Client: The target is UDP-N-acetylglucosamine kinase from unclassified Candidatus Saccharibacteria.

Target sequence: MRTTEIIGLAGTNGSGKDTLGDLRHELQGSRKVSLSDILRTEATRRDQTHERENLRAISTEWGRQMGAGALSLMTLREHWETNGIEYGLSIVSVRRPDEARAIQEQGGTVIWIDAPREVRYQRVQAGARDRIDDQVTYEQFLAQEYIEMYPETDDPFAVNMAGVRDISDIHLVNNFGSKDEYEDFLVKNFKLPELRRK

Starting nanobody: QVQLVESGGGLVQAGGSLRLSCAASGFTSGIFFMAWYRQAPGKEREWVAAINVKFDSTKYADSVKGRFTISRDNAKNTVYLQMNSLKPEDTAVYYCYVFRRRSYWGQGTQVTVSA

This is the structural model for those sequences.
Amino acid sequence: MRTTEIIGLAGTNGSGKDTLGDLRHELQGSRKVSLSDILRTEATRRDQTHERENLRAISTEWGRQMGAGALSLMTLREHWETNGIEYGLSIVSVRRPDEARAIQEQGGTVIWIDAPREVRYQRVQAGARDRIDDQVTYEQFLAQEYIEMYPETDDPFAVNMAGVRDISDIHLVNNFGSKDEYEDFLVKNFKLPELRRK
Amino acid sequence: QVQLVESGGGLVQAGGSLRLSCAASGFTSGIFFMAWYRQAPGKEREWVAAINVKFDSTKYADSVKGRFTISRDNAKNTVYLQMNSLKPEDTAVYYCYVFRRRSYWGQGTQVTVSA
């Protein structure tokens, strides 16, 4: 993968969907931008909390102005104006089909990353164990995921992860025995510079 | 089949002008980046100018700003590079470039600027 490539990263929670963006940043110096952080940053600028309702209101407002791919378009425009075509970009937290399409229209590749449900739940639980208040049951995890995957709305601005999956250019399954094995696979599969581990 | 065909290169005296063209075929509608790169003998390939169709925006390397103009014919998928006030240091092979999931390069056209 060239240092100047643009990618979008999407996938299920606990799948390791950000890992390729992290490797590109570490090994190639590519920017990594989270679309979710853009909303949180704007909410803070407006002196608003990061509650779902506030973030959704911002997303809807920008969606009406620029279309449902607004977060990706804002990121892609800023990257173009700042860096031209000389620097790579990994856009993470792609959750809407039009966000993915905006990346593809700028010559980017959208990658969907998944893993077995039980493995993903265990990874989410391990992270939540460091913050005891954030633990969820397996049933809660599946229910929350289902709502994001298959929204019961025609709202073009809603999160629609299945829609992102269906238009993604590459589909990967992270079913490796360790993070090191997964990273080695990504380095080899995407022709990144080799990792050094001690 | 993707094909990029450059034309318009040649020999010109310093201070002169040339216009390069690149016809792009084999792409689906919606080419989003078109660019010119150049490579002088013994140097790495460098970008010269690019056009982003979605943002209706052009970018130029500092070395060519104000002298070169990139443009596009929307109907023909053709990109142009108007090169004015040419200098000997502009001597290079000029490549047409399209990026879509991977790089596509033309064969190159030689531009030689004599002192």

Consultant: All structures and effects on binding here are computed predictions, not measurements.

Client: Numbering sequentially along each chain, the first round changes the nanobody's S to M at position 57 and K to V at position 59. What happens?

Consultant: Both original CDR2 residues rest against target W80 and hydrogen-bond to E81, and S57 also bonds to W80. Predicted affinity decreases sharply, and no reliable pose emerges. Losing those polar side chains may be responsible, but their effects cannot be separated. The starting sequence remains the working design.

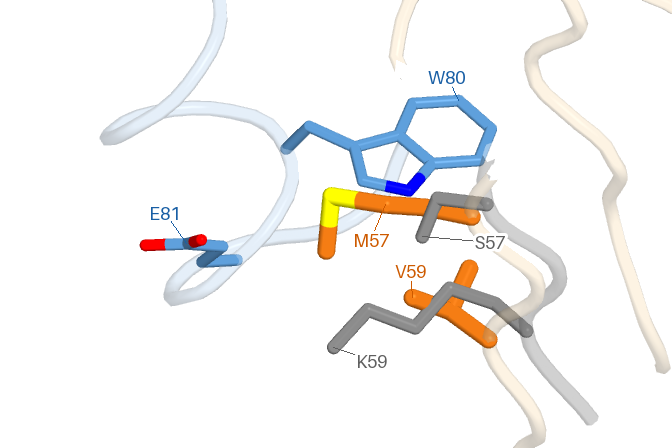
S to M at position 57 and K to V at position 59 near target W80 and E81, with old side chains gray, new ones orange and target residues blue. Dashes in these pictures mark polar contacts in a single prediction; a bond that most other predictions lack is treated as absent in the text.

Client: What about A to M at position 50, with R to Q at position 102?

Consultant: A50, in CDR2, touches target W80, while R102, in CDR3, has no consistent partner. Predicted affinity decreases, so neither is kept. M50 reaches target I85 as well as W80, and Q102 stays unengaged. The contacts do not explain the decline.

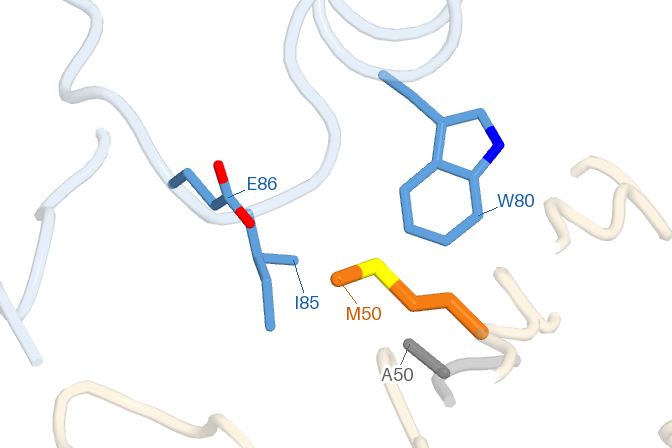
A to M at position 50, with target W80, I85 and E86.

Client: And K to H at position 54, with R to M at position 101?

Consultant: K54, in CDR2, only grazes target L73, E105 and Q106. R101, in CDR3, forms a salt bridge with target D169. The pair decreases predicted affinity and is dropped. The binder's placement becomes uncertain; two positive charges are gone, but neither can be singled out.

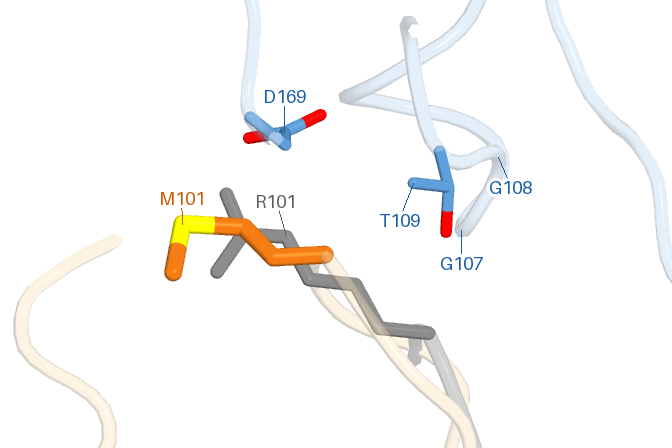
R to M at position 101, with target G107, G108, T109 and D169.

Client: In CDR1, how do G to K at position 30 and A to W at position 35 fare?

Consultant: G30 makes no lasting target contact, and A35 just brushes target I85. There is a large decrease in predicted affinity, with no dependable pose, and both are discarded. Tryptophan may crowd the interface, or the loop may need glycine's flexibility.

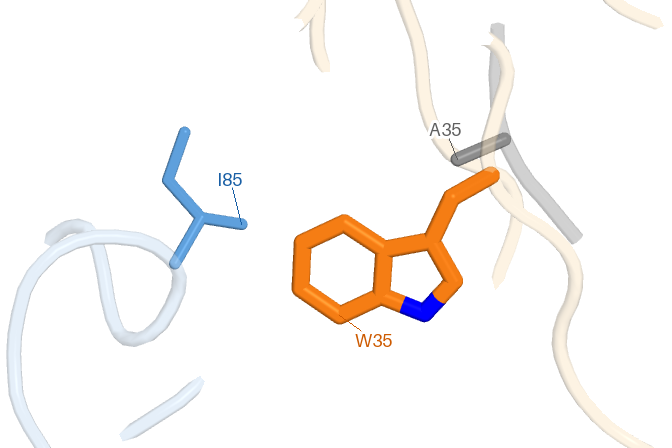
A to W at position 35, with target I85.

Client: What does N to L at position 52 do?

Consultant: N52, in CDR2, lies against target W80 and hydrogen-bonds to Q106. Predicted affinity decreases steeply, so asparagine stays. The variant has no convincing pose. Leucine is similar in size but cannot hydrogen-bond, which suggests that this spot needs a polar group or asparagine's flatter shape.

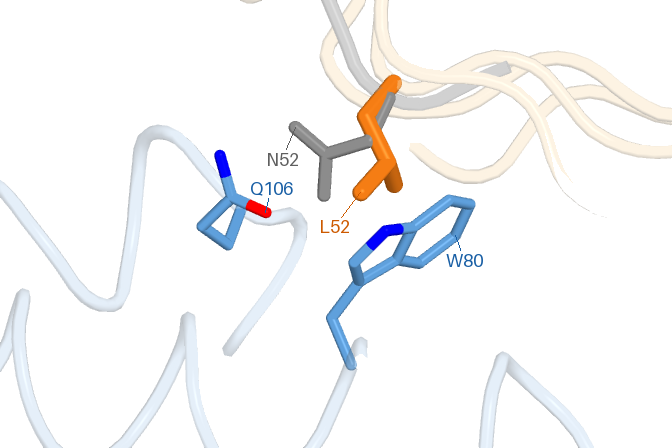
N to L at position 52, laid onto the earlier design's pose, with target W80 and Q106.

Client: How about F to Q at position 99?

Consultant: F99, in CDR3, leans on target R2 and G107. Predicted affinity increases, and this becomes the working design. Q99 contacts target E5 and G107. Elsewhere, binder K54 gains a salt bridge to target E105, binder Y97 hydrogen-bonds to T4, and the backbone of binder R101 bonds to T109. A slimmer, polar side chain probably lets the loop settle against this polar surface.

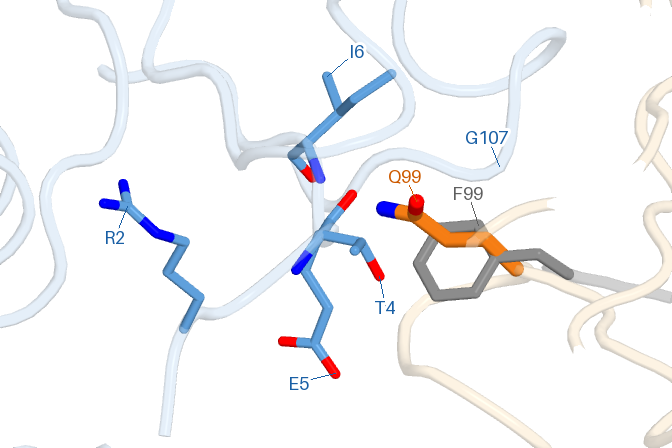
F to Q at position 99, with target R2, T4, E5, I6 and G107.

Client: From there, what follows from A to Q at position 50 and K to L at position 54?

Consultant: A50 touches target W80, and K54 now pairs with target E105. Together the substitutions decrease predicted affinity greatly, leaving no trustworthy pose, and are set aside. A polar amide may suit the surface of W80 poorly, and leucine cannot form the salt bridge; either could matter.

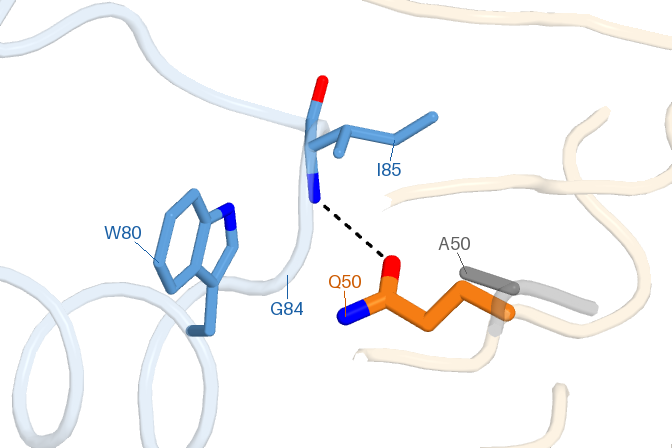
A to Q at position 50, with target W80, G84 and I85.

Client: And S to W at position 57?

Consultant: S57 sits against target W80 and hydrogen-bonds to it. Again predicted affinity decreases heavily, and serine stays. No clear binding arrangement remains. The large ring probably lacks room, consistent with the earlier variant carrying methionine here.

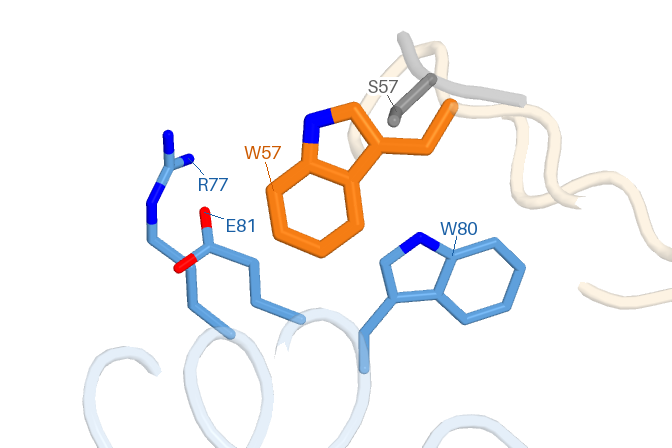
S to W at position 57, with target R77, W80 and E81.

Client: What comes of F to R at position 32 and F to E at position 55?

Consultant: F32, in CDR1, contacts target E105. F55, in CDR2, covers target L76, R77, W80 and Q106. The decrease in predicted affinity is large, so both rings stay. With no credible pose, I can only infer that charged groups replace this aromatic packing poorly, even with opposite charges nearby.

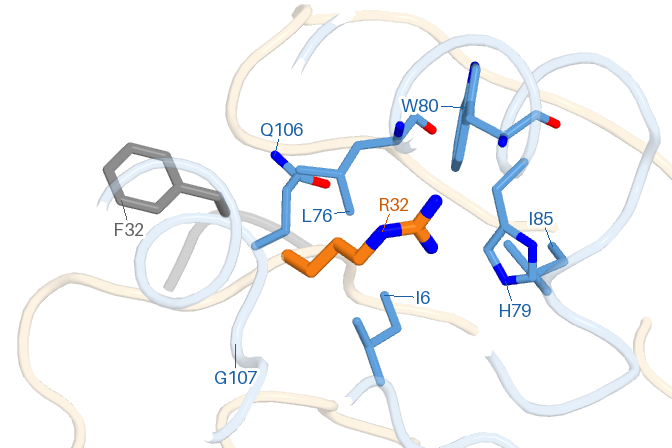
F to R at position 32, laid onto the earlier design's pose, with target I6, L76, H79, W80, I85, Q106 and G107.

Client: What about K to L at position 59?

Consultant: K59 lies along target W80 and E81, hydrogen-bonding to N83 and the E81 backbone. Predicted affinity decreases, and lysine is retained. L59 touches target W80 and G84 without those bonds, and the binder's links to target E105, T4 and the G107 backbone also disappear. Lysine's polar tip seems to help hold the pose.

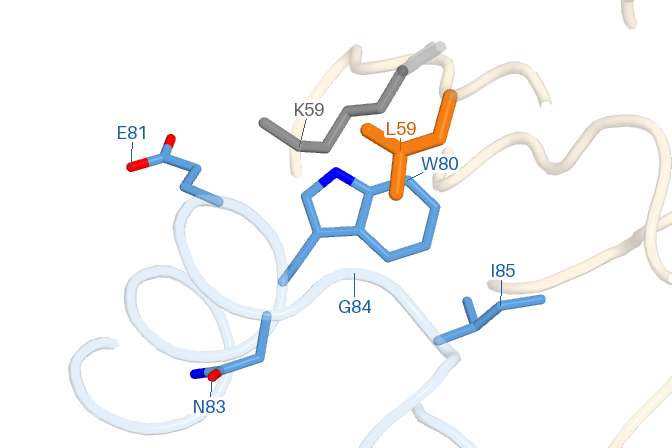
K to L at position 59, with target W80, E81, N83, G84 and I85.

Client: And R to L at position 101?

Consultant: R101 contacts target Q104, forms the D169 salt bridge, and bonds through its backbone to G107 and T109. Predicted affinity is essentially unchanged, so the working design keeps arginine. L101 merely touches D169, and binder S103 loses its backbone bond to target E5. The salt bridge is apparently dispensable here.

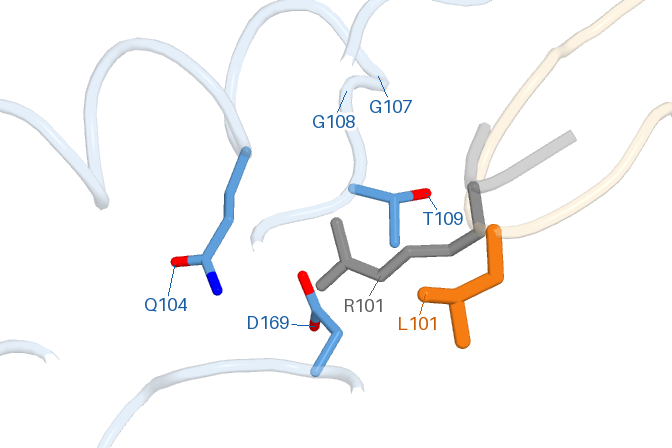
R to L at position 101, with target Q104, G107, G108, T109 and D169.

Client: What happens with A to I at position 50 and S to T at position 103?

Consultant: A50 touches target W80, and the backbone of S103, in CDR3, bonds to target E5. This pair increases predicted affinity and joins the working design. I50 contacts both W80 and I85, while T103 has no regular partner. The pose shifts: binder F33 trades target I85 for Q106, binder K59 meets G84, and the links to target E105 and T4 from K54 and Y97 are lost. Isoleucine may fill the space well, but methionine reached the same residues without benefit, and neither substitution is isolated.

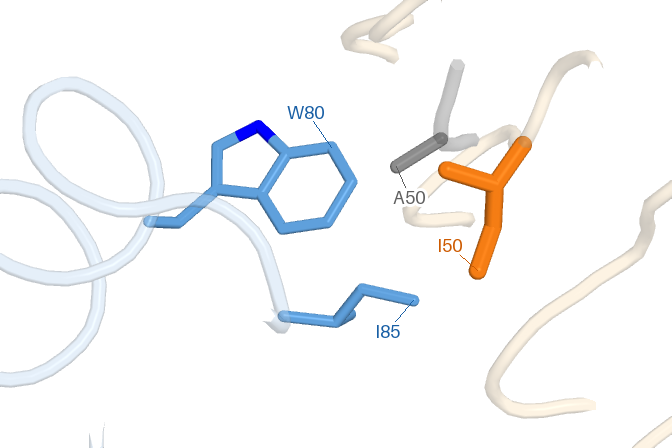
A to I at position 50, with target W80 and I85.

Client: How do F to S at position 33 and F to Y at position 55 fare?

Consultant: F33, in CDR1, touches target W80 and Q106, and F55 spans target L76, R77, W80 and Q106. Predicted affinity increases, and both are carried forward. S33 keeps only W80, while Y55 preserves the ring's contacts and adds a hydrogen bond to Q106. The binder repositions, bringing F32 onto target Q106 and framework Y37 onto target T3 and T4. Binder N52 loses its Q106 bond, and S57 keeps just a bond to the W80 backbone. The extra room and the new hydroxyl may both contribute.

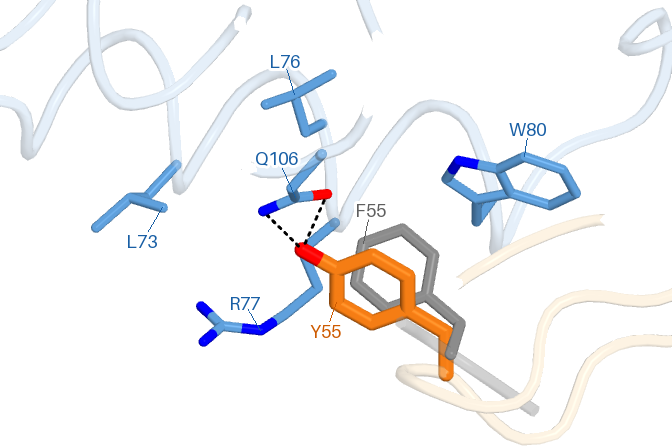
F to Y at position 55, with the old binder laid onto the new pose, and target L73, L76, R77, W80 and Q106.

Client: What about I to L at position 50 and S to T at position 57?

Consultant: I50 now rests on target T4 and W80, and S57 bonds to the W80 backbone. Predicted affinity decreases sharply, so both are rejected. Neither new residue holds a target contact. The pose moves, separating binder S33, Y37 and R45 from target W80, T3 and M1, respectively. Exact shape seems to matter at one or both positions.

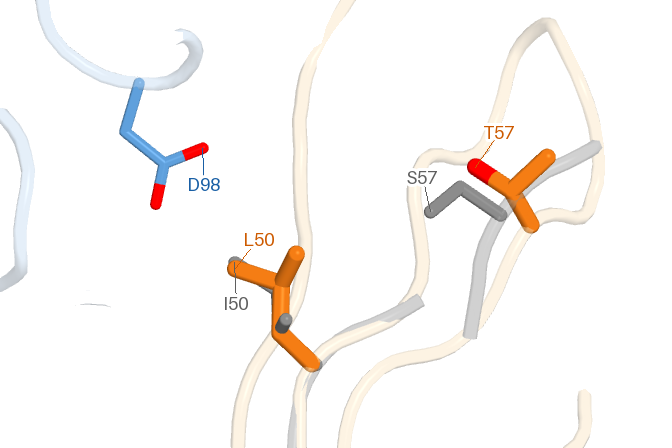
I to L at position 50 and S to T at position 57, with the old binder laid onto the new pose, and target D98.

Client: And Y to K at position 55?

Consultant: Y55 covers target L76, R77, W80 and Q106, hydrogen-bonding to the last. A large decrease in predicted affinity follows, with no reliable pose, and tyrosine stays. Lysine lacks the broad ring and brings positive charge near R77. As the glutamate variant also fared badly, losing the ring is the likelier common cause.

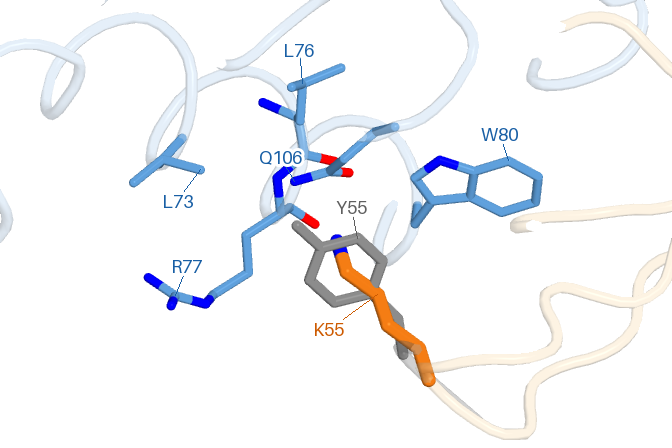
Y to K at position 55, laid onto the earlier design's pose, with target L73, L76, R77, W80 and Q106.

Client: Which design comes out best overall?

Consultant: The one carrying S33, I50, Y55, Q99 and T103. Its predicted affinity is far above the start's, and its interface is modelled with confidence.

Final sequence: QVQLVESGGGLVQAGGSLRLSCAASGFTSGIFSMAWYRQAPGKEREWVAIINVKYDSTKYADSVKGRFTISRDNAKNTVYLQMNSLKPEDTAVYYCYVQRRRTYWGQGTQVTVSA

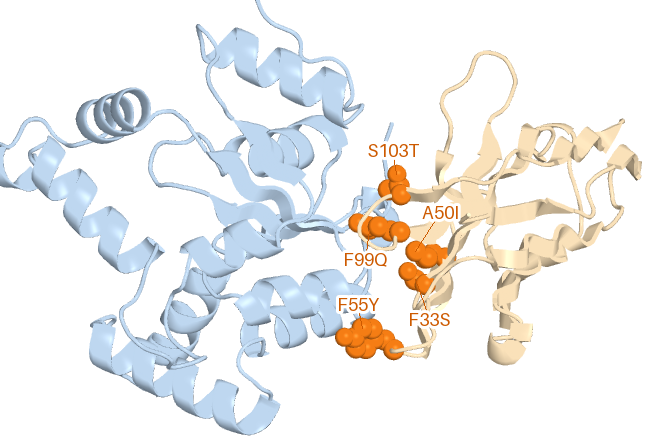
The whole final complex, with the target pale blue, the binder pale orange and side chains that differ from the start as orange spheres.

Client: What does this target want from a binder?

Consultant: The predictions favor a close fit around target W80 and Q106. On the binder, that means an aromatic ring at 55, asparagine at 52, a small serine at 57 and lysine at 59 to reach the neighboring target backbone. They also favor I50 and S33, though each arrived with another substitution.

Along target E5, I6, G107 and T109, they favor polar glutamine at binder position 99, while 101 accepts arginine or leucine. Framework Y37, R45 and W47 extend the interface across the target's N-terminus and I85.

They disfavor charge at 55, bulk at 57 and leucine at 52 or 59. Even conservative swaps beside W80 may disturb the fit.